# Notes on a Nanobody Against a Bacterial Response Regulatory Domain

The target is a response regulatory domain-containing protein from Pseudomonadota. Domains of this family typically receive a phosphoryl group as part of bacterial signalling.

Target sequence: MKLLLAEDDLRNRDMLSRRLRRRGLDVIEAVDGLEAVSAAQQSSPDIILMDLAMPNMNGWDAIERIRSHDVSTPIIVLTAHSLNGERARALSLGAQAYLTKPVDFDALLDTLEKLANP

The binder is a nanobody, a single antibody domain that touches its target mainly through three loops, CDR1, CDR2 and CDR3. Its residues are numbered sequentially along the chain.

Starting design: QVQLQESGGGLVQAGGSLRLSCAASGNISTLVIVGWYRQAPGKERELVASITIDGKTNYADSVKGRFTISRDNAKNTVYLQMNSLKPEDTAVYYCAANALVPSSDSPIGYITELYWGQGTQVTVSS

Backbone model:
């Protein structure tokens, strides 16, 4: 399974990538929304992990751009806030799941399993 | 519960037109983003057109100017008008949708789920 991880914080990105790779997952990293959009098109990931607060292009704009070319790839939003307004907005842009940071790795794995094996 | 049903495919001569429909049924609040994909024999599935909840459209370069996607929110239906058809448009066409569906497990009362139709064949003869 190939994942795209879009996260601008090096420490968080490196930690998540290492843990995911130890589980046998193939991880493509993006440091901002522009890289995420480009990588989503070029690498055809199975699932996208998208942080909302990123430089150059935030995760909201990245989701919208990805969805203009890809309706079906599952998107999991990662955010520092568990606000119902943000959850509703993410769903209305076509995201499938919403997880708060710091990411609970067991919850992330459960979400990945559900979205990979519907 | 929720199902997408494509219709409108068939055999047409080059230069002709077809109109595909994708009707959603079941417990749906709304269609968020809908796309038409196609898969020709021996090729990978590709997105040809998409439409968002607020009506923004996108098209693959190969179909721009010939295909038009539209939606009828009252019927939960999305259409693909295909004009000036070419033999290379021959494929199985699938609709895919992100839909808001009611869910008591969500604090906001709904979730987004992905659905696929079963496909409809379009054959364009030269």
């Amino acid at each position: 399974m190939k994942l795209l991880l879009a996260e601008d914080d090096l420490r968080n990105r490196d930690m998540l990538s290492r843990r995911l790779r130890r589980r046998g997952l193939d991880v493509i990293e993006a440091v901002d929304g522009l890289e995420a959009v480009s990588a989503a098109q070029q690498s055809s990931p199975d699932i996208i992990l998208m942080d909302l607060a990123m430089p150059n292009m935030n995760g909201w704009d990245a989701i919208e751009r990805i969805r203009s070319h890809d309706v079906s790839t599952p998107i999991i939003v990662l955010t520092a806030h568990s606000l119902n307004g943000e959850r509703a907005r993410a769903l209305s842009l076509g995201a499938q799941a919403y997880l708060t940071k710091p990411v609970d790795f067991d919850a992330l794995l459960d979400t990945l399993e559900k979205l990979a094996n519907p | 519960q929720v199902q997408l049903q494509e219709s409108g495919g068939g055999l047409v001569q080059a230069g002709g037109s077809l109109r595909l429909s994708c009707a959603a049924s079941g417990n749906i609040s709304t269609l968020v983003i809908v796309g038409w994909y196609r898969q020709a024999p021996g090729k990978e599935r590709e997105l040809v057109a998409s439409i968002t909840i607020d009506g923004k459209t996108n098209y693959a370069d190969s179909v721009k100017g010939r295909f038009t996607i539209s939606r009828d929110n009252a019927k939960n239906t999305v259409y693909l008008q295909m004009n000036s058809l070419k033999p290379e448009d021959t494929a199985v066409y699938y609709c895919a949708a992100n839909a808001l569906v009611p869910s008591s497990d969500s604090p906001i009362g709904y979730i987004t789920e992905l659905y696929w139709g079963q496909g409809t064949q379009v054959t364009v003869s030269s």

Every structure and every outcome in these notes was computed; nothing was measured at the bench.

## How the starting design sits

In the starting model, all three loops and part of the framework touched the target. In CDR1, the binder's Val32 packed on the target's Ser92, and Ile33 on Arg67 and Val71. In CDR2, Ser50 hydrogen-bonded to the backbone of the target's Ser68, Asn58 packed on that same serine, and Lys56 formed a salt bridge with Glu64.

CDR3 supplied the longest stretch. The binder's Asn98 bonded to the target's Val71 backbone and to Gln96, Leu100 packed on Leu91, Ile108 lay against Asn84, Arg87 and Ala88, and Thr112 bonded to the Leu91 backbone. From the framework, Tyr37 bonded to Ser72 and to the Val71 backbone. The surface is therefore mixed: greasy patches around Leu91 and Val71, with polar serines and charged residues between them.

Each step below mutated the best design so far, called the reference.

## Step 1: V32T

This mutation replaced valine with threonine in the binder's CDR1. It was predicted to improve binding, and it became the reference. Residue 32 packed on the target's Ser92 before and after. Elsewhere, the binder's Tyr37 gained packing on Val71, while the Lys56 salt bridge with Glu64 and Asn98's packing on Gly94 were lost. Threonine is close to valine in size but carries a hydroxyl, so a likely reason is that it suits a polar serine neighbour better.

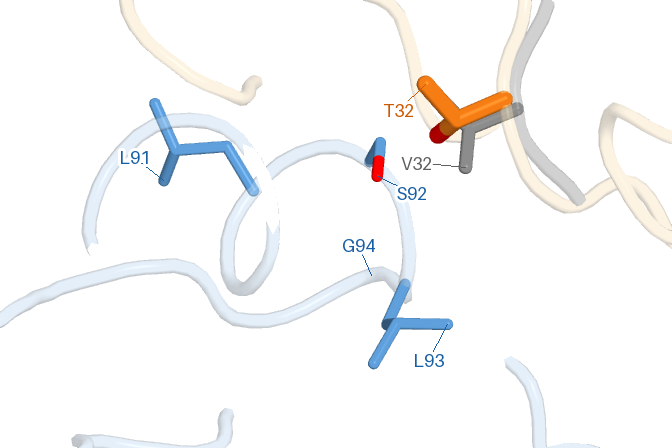
V32T in the binder, with the old side chain in gray, the new one in orange and the target's Leu91, Ser92, Leu93 and Gly94 in blue. The close-ups each come from a single predicted structure, whose polar contacts are dashed; the text follows the consensus of the predictions, so the two can differ.

## Step 2: Y110I and T112K

Two CDR3 mutations were made together. Computed binding went down sharply, and the reference stayed as it was. In the reference, the binder's Tyr110 packed on the target's Leu91, while Thr112 packed on Ala95 and bonded to the backbones of Leu91 and Ala95. The double mutant gave no reliable placement, so its new contacts cannot be read. Lysine is long and charged, and may not have fitted where a small threonine sat, but the pair was not separated.

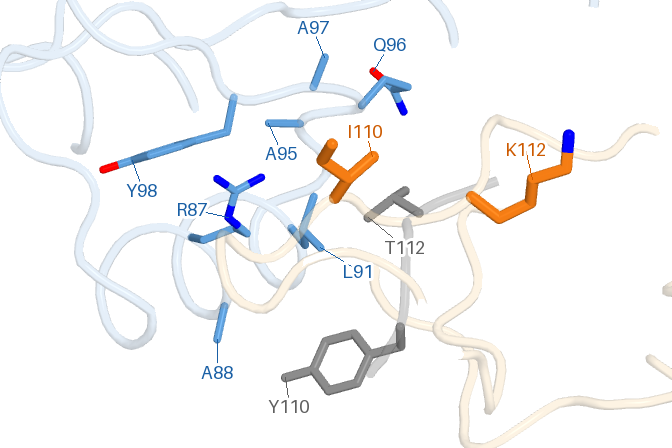
Y110I and T112K laid onto the earlier design's pose, near the target's Arg87, Ala88, Leu91, Ala95, Gln96, Ala97 and Tyr98.

## Step 3: I108P

Proline replaced isoleucine in CDR3. Predicted binding was about level, and the mutation was not kept. Ile108 had packed on the target's Asn84, Arg87 and Ala88; Pro108 only grazed Tyr98 and Leu99, and the whole pose shifted. In the new pose the binder's Thr32 packed on Leu91 instead of Ser92, Ile33 reached Gly94, and Tyr37 bonded to Asp70, while Tyr110 left Leu91. Gains and losses probably offset each other.

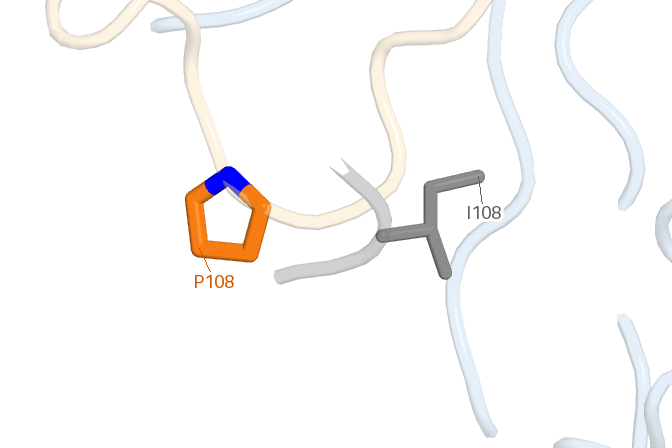
I108P, with the old binder laid onto the new pose and no target residue close enough to be drawn.

## Step 4: T32V and N58L

One mutation returned valine to CDR1; the other placed leucine in CDR2. Together they were predicted to impair binding badly, and the reference was unchanged. Val32 still packed on the target's Ser92, and Leu58 packed on Ser68, as asparagine had, and also on His69. The binder's Tyr37 lost its packing on Val71. Both mutations put a greasy side chain beside a polar serine, a plausible cost, though their shares are unknown.

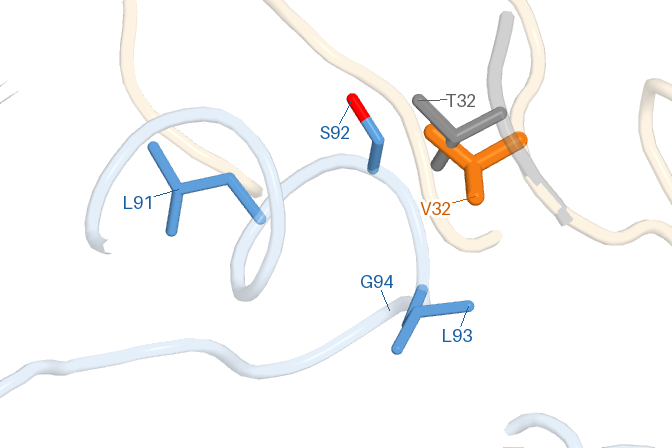
T32V in the binder's CDR1, near the target's Leu91, Ser92, Leu93 and Gly94.

## Step 5: G35W

Tryptophan, the largest side chain, replaced glycine, the smallest, in CDR1. Computed binding went down by a large margin, and the mutation was dropped. Gly35 had made only marginal contact with the target's Val71, and with tryptophan the model no longer settled on a dependable pose. The likely reason is size: a spot filled by a glycine may have no room for a large aromatic ring.

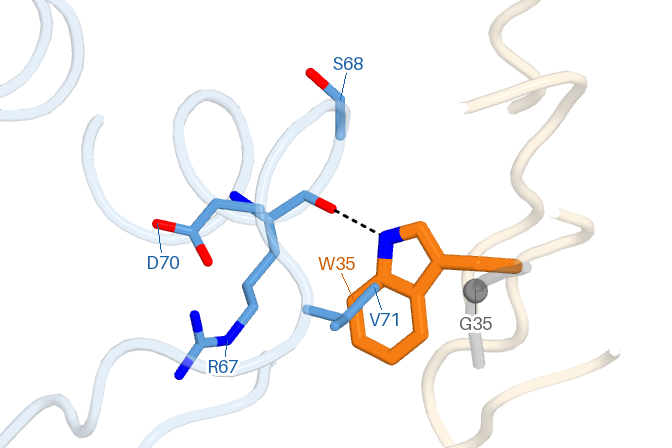
G35W in the binder, near the target's Arg67, Ser68, Asp70 and Val71.

## Step 6: T32E

Here CDR1 position 32 received glutamate. The mutation was predicted to impair binding severely, so threonine remained in the reference. Thr32 had packed on the target's Ser92; with Glu32 no trustworthy placement emerged. Glutamate is longer than threonine and negatively charged, and the recorded contact offered no positive partner, so an unpaired charge is a reasonable inference for the loss.

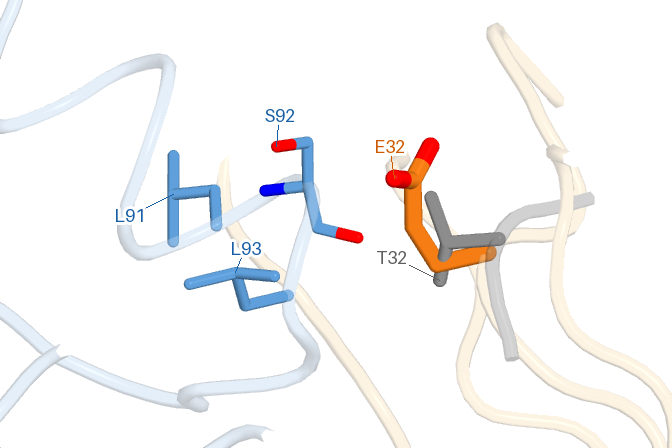
T32E in the binder, near the target's Leu91, Ser92 and Leu93.

## Step 7: G35S and I111L

A small CDR1 change was combined with a swap between two greasy residues in CDR3. Computed binding fell heavily, and neither mutation was carried forward. Ser35, like glycine, scarcely met the target's Val71. Leu111 gained a great deal: where isoleucine had only brushed Leu91, leucine packed on Leu91, Ala95, Gln96, Ala97 and Tyr98 and paired backbone to backbone with Gln96. Against that, the binder's Ile108 lost Asn84 and Ala88, and Tyr110 lost Leu91. These contacts do not explain so large a drop, a reminder that more contacts need not mean a better prediction.

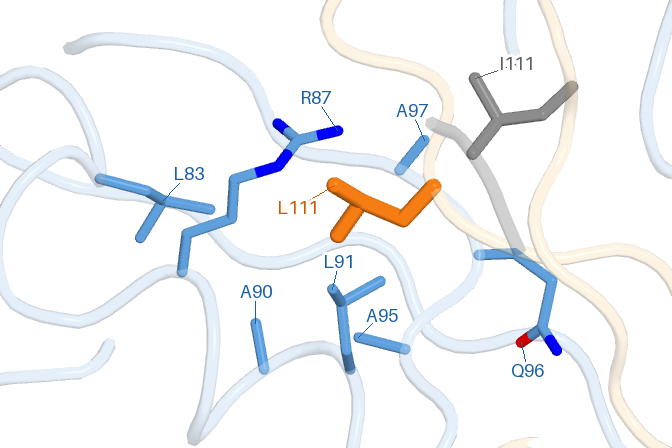
I111L in the binder, near the target's Leu83, Arg87, Ala90, Leu91, Ala95, Gln96 and Ala97.

## Step 8: I33L and L100P

One greasy residue replaced another in CDR1, and proline replaced leucine in CDR3. The pair was predicted to improve binding and became the new reference. Leu33 kept isoleucine's packing on the target's Arg67 and Val71 and added Gly94, while Pro100 still packed on Leu91. The pose shifted: the binder's Thr32 moved from Ser92 to Leu91, packing on it and bonding to its backbone, and Leu47 gained Val71. Ile108 gave up Asn84 and Arg87. Proline is rigid, so a steadier loop may have helped, but the two mutations cannot be told apart.

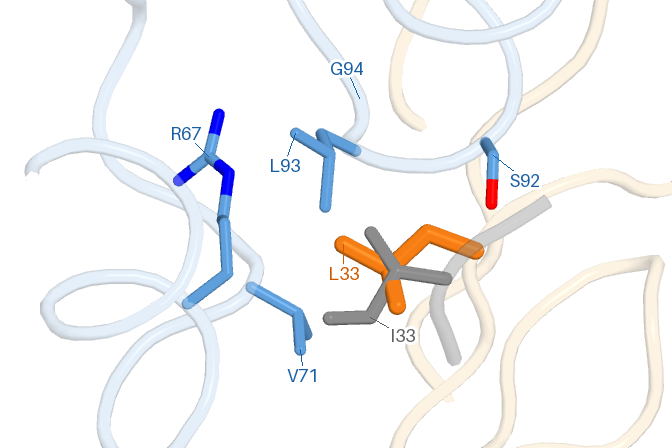
I33L in the binder, near the target's Arg67, Val71, Ser92, Leu93 and Gly94.

## Step 9: I108T

Threonine replaced isoleucine in CDR3. Computed binding went down greatly, and the reference kept isoleucine. In the shifted pose Ile108 had only skimmed the target's Tyr98; Thr108 packed on it. The surroundings changed too. The binder's Gly109 lost its backbone pairing with Tyr98, Thr32 lost its bond to the Leu91 backbone, and Tyr110 exchanged Ala97 for Arg87. The lost backbone pairing is the likeliest cost, though this remains an inference.

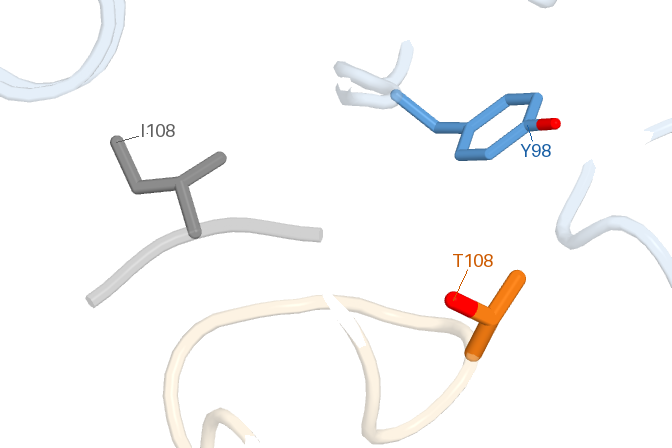
I108T, with the old binder laid onto the new pose, near the target's Tyr98.

## Step 10: S50D, N58S and G109W

Two CDR2 mutations were joined by one in CDR3. The trio was predicted to impair binding, and none of it was kept. Asp50 packed on the target's Val71, where serine had barely met Arg67 and Val71. Ser58 lost most of asparagine's contact with Ser68. Trp109 kept glycine's backbone pairing with Tyr98 and added packing on Tyr98 and Thr100. A charged aspartate against a greasy valine is one plausible cost, but the three were never separated.

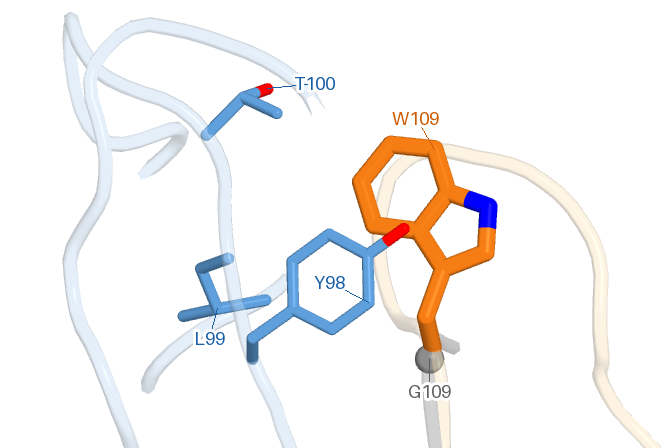
G109W in the binder, near the target's Tyr98, Leu99 and Thr100.

## Step 11: P100L and V101R

Leucine returned to position 100, and arginine replaced the neighbouring valine. Computed binding went down, and the reference kept Pro100 and Val101. Pro100 had packed on the target's Leu91; Leu100 hardly met it. Position 101 had no lasting target contact with either residue. The binder's Asp54 gained a bond to Ser92, but Thr32 lost its bond to the Leu91 backbone, and Ile111 lost Leu83. Weaker packing around Leu91 may be the reason.

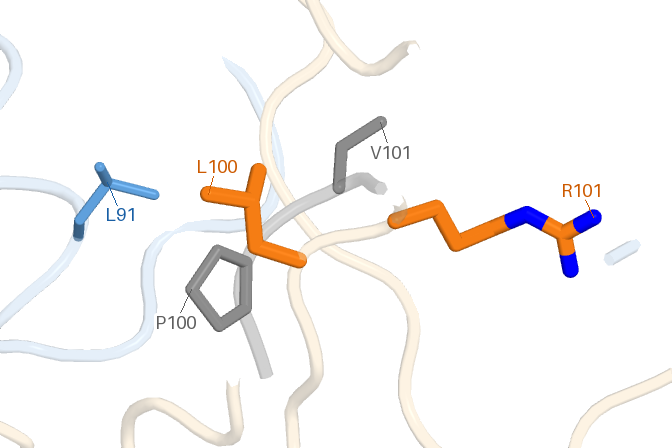
P100L and V101R in the binder, near the target's Leu91.

## Step 12: Y110D and L114F

Aspartate replaced tyrosine, and phenylalanine replaced leucine, both in CDR3. The pair was predicted to impair binding strongly, and the reference stood. Tyr110 had packed on the target's Ala97 and Lys114; Asp110 kept neither contact and offered only a backbone bond to Arg87. Phe114 held Ser72 and added Val71, yet the binder's Tyr37 lost its bond to Ser72, and Thr32 lost Leu91. Aspartate lacks tyrosine's broad ring, so lost packing is a likely part of the result.

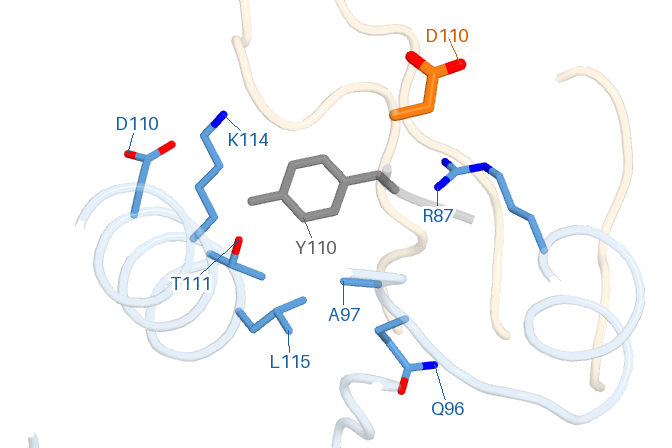
Y110D in the binder, near the target's Arg87, Gln96, Ala97, Asp110, Thr111, Lys114 and Leu115.

## Step 13: L33T and T112S

A CDR1 leucine became threonine, and a CDR3 threonine became serine. Predicted binding was essentially unchanged, and the reference was retained. Thr33 traded the target's Arg67, Val71 and Gly94 for Leu93. Ser112 lost packing on Leu91 but kept its bonds to the Ala95 backbone and to Gln96, and paired backbone to backbone with Gln96. Serine shares threonine's hydroxyl, which probably explains why those bonds survived.

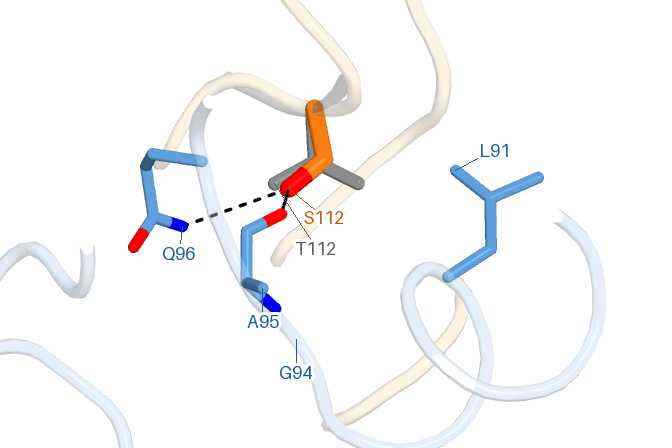
T112S in the binder, near the target's Leu91, Gly94, Ala95 and Gln96.

## Step 14: A96Y

Tyrosine replaced alanine near the start of CDR3. Computed binding dropped steeply, and alanine stayed. Ala96 had made slight contact with the target's Val71, whereas the tyrosine version produced no pose that could be relied on. The likely reason is bulk: a large ring was placed where a single methyl group had fitted.

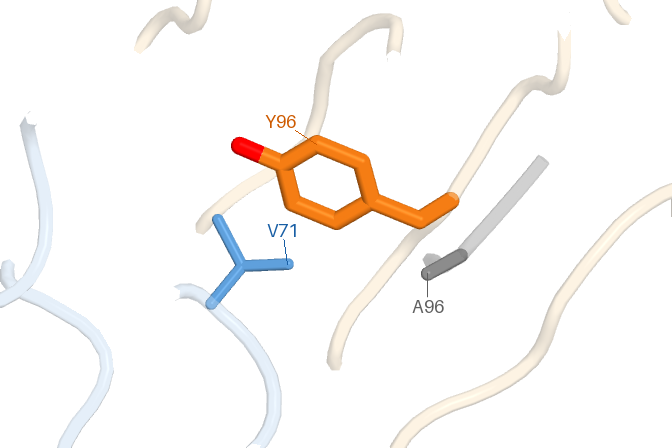
A96Y in the binder, near the target's Val71.

## Step 15: T32P

Proline was placed at CDR1 position 32. The prediction was about equal to the reference, which kept threonine. Both residues packed on the target's Leu91, but proline lost threonine's bond to that residue's backbone. Elsewhere, the backbones of the binder's Val101 and Ser106 gained bonds to Arg87 and Tyr98, and Ser103 packed on Arg87. These gains may have made up for the lost bond.

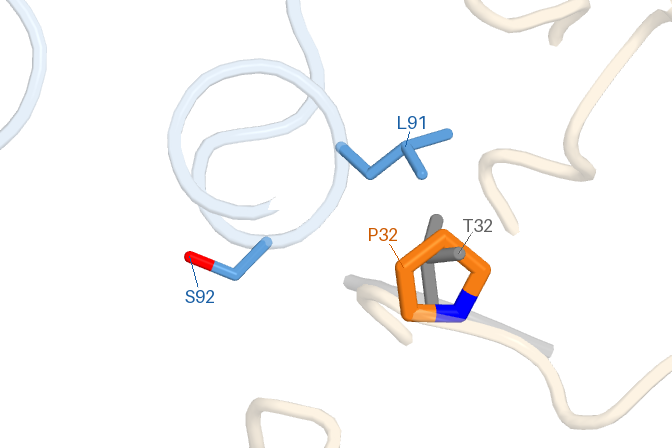
T32P in the binder, near the target's Leu91 and Ser92.

## Step 16: T32I, G35A and I108F

Three mutations, two in CDR1 and one in CDR3, each added bulk or greasiness. Computed binding went down by a wide margin, and all three were left out. Ile32 packed on the target's Leu91 and Ser92, Ala35 on Val71, and Phe108 on Leu99. Meanwhile the binder's Tyr37 lost its bond to Ser72, Ile53 lost Ser92, and Ile111 lost Leu83. The added bulk may have disturbed these neighbours, but no single mutation can be blamed.

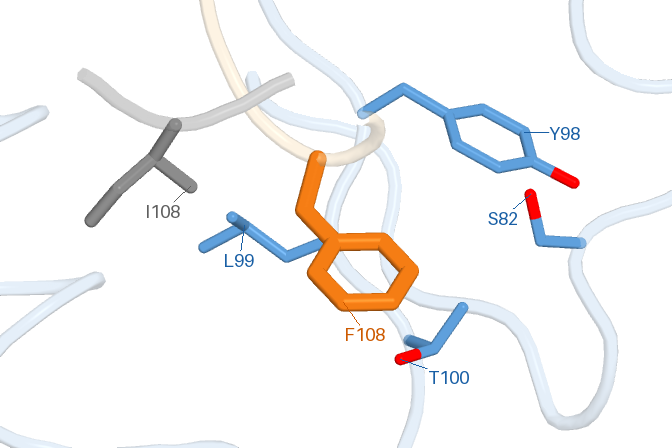
I108F, with the old binder laid onto the new pose, near the target's Ser82, Tyr98, Leu99 and Thr100.

## Step 17: T52N, I53N and G109R

Two asparagines entered CDR2, and an arginine entered CDR3. The trio was predicted to improve binding and became the reference. Asn52 touched the target's Ser92 as lightly as threonine had, and Asn53 packed on that serine as isoleucine had. Arg109 kept the backbone pairing with Tyr98 and added a hydrogen bond to Thr111, while the backbone of the binder's Tyr110 gained one to Arg87. Added polarity beside polar residues is a reasonable explanation, with the credit shared.

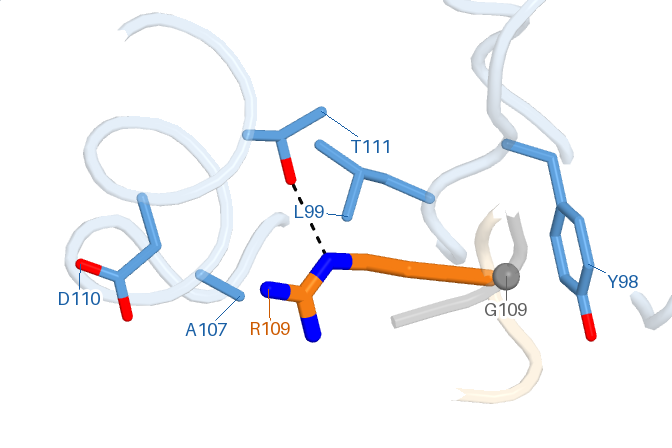
G109R in the binder, near the target's Tyr98, Leu99, Ala107, Asp110 and Thr111.

## Step 18: R109W and Y110N

Tryptophan replaced the new arginine, and asparagine replaced the neighbouring tyrosine. The pair was predicted to impair binding, and the reference was unchanged. Trp109 kept the backbone pairing with the target's Tyr98 and packed on Tyr98 and Thr100, but the bond to Thr111 was gone. Tyr110 had packed on Ala97, Thr111 and Lys114; Asn110 only brushed Arg87, Gln96, Ala97 and Lys114. Asparagine is probably too small to replace tyrosine's packing.

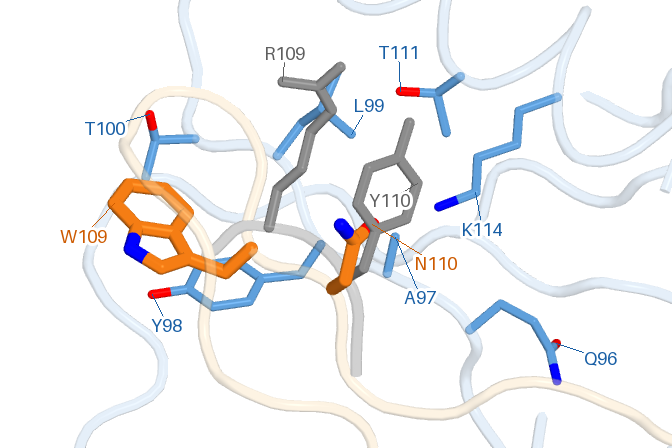
R109W and Y110N in the binder, near the target's Gln96, Ala97, Tyr98, Leu99, Thr100, Thr111 and Lys114.

## The best design

The best design was the one from step 17. It carries V32T, I33L, T52N, I53N, L100P and G109R, and its computed binding is far better than that of the starting design.

Final design: QVQLQESGGGLVQAGGSLRLSCAASGNISTLTLVGWYRQAPGKERELVASINNDGKTNYADSVKGRFTISRDNAKNTVYLQMNSLKPEDTAVYYCAANAPVPSSDSPIRYITELYWGQGTQVTVSS

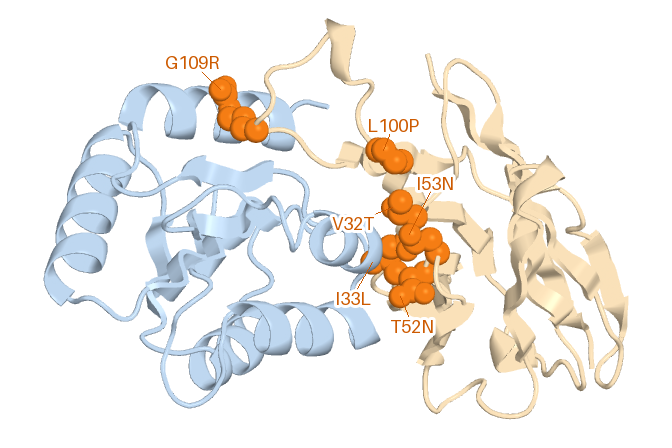
The whole final complex, with the target in pale blue, the binder in pale orange and the side chains that differ from the start as orange spheres.

## What this target wants from a binder

The predictions favor a binder whose CDR3 lies along the target's 95–98 stretch, with CDR1 and CDR2 covering Leu91, Ser92 and Val71. At position 110 they favor tyrosine, which packs on Ala97, Thr111 and Lys114; isoleucine, aspartate and asparagine all did worse, though always alongside another mutation. Position 112 wants a small hydroxyl side chain: serine was tolerated in a pair, while lysine appeared in a failed one. At 109, arginine belonged to an improved trio, and tryptophan to two losing combinations.

Position 32 favors a compact side chain without charge. Threonine served well and proline matched it, but glutamate failed alone, and valine and isoleucine sat in losing combinations. Position 33 looks more forgiving, since leucine and threonine came out similar, the latter tested with T112S. Proline at 100 is favored over leucine, with the doubt that both comparisons involved a second mutation. Asparagine at 53 seems to suit Ser92, again on shared evidence.

The clearest warnings concern crowding. Gly35 and Ala96 should stay small, because a large aromatic residue at either one, tested alone, cost the model its pose. Position 108 is sensitive as well: threonine alone was strongly unfavorable, while proline was neutral in an earlier pose. The framework's Tyr37 was never mutated, but its bonds to Asp70, Ser72 and the Val71 backbone make it a sensible residue to leave alone. Above all, contacts should not simply be counted: several mutations gained packing and were still predicted to bind less well.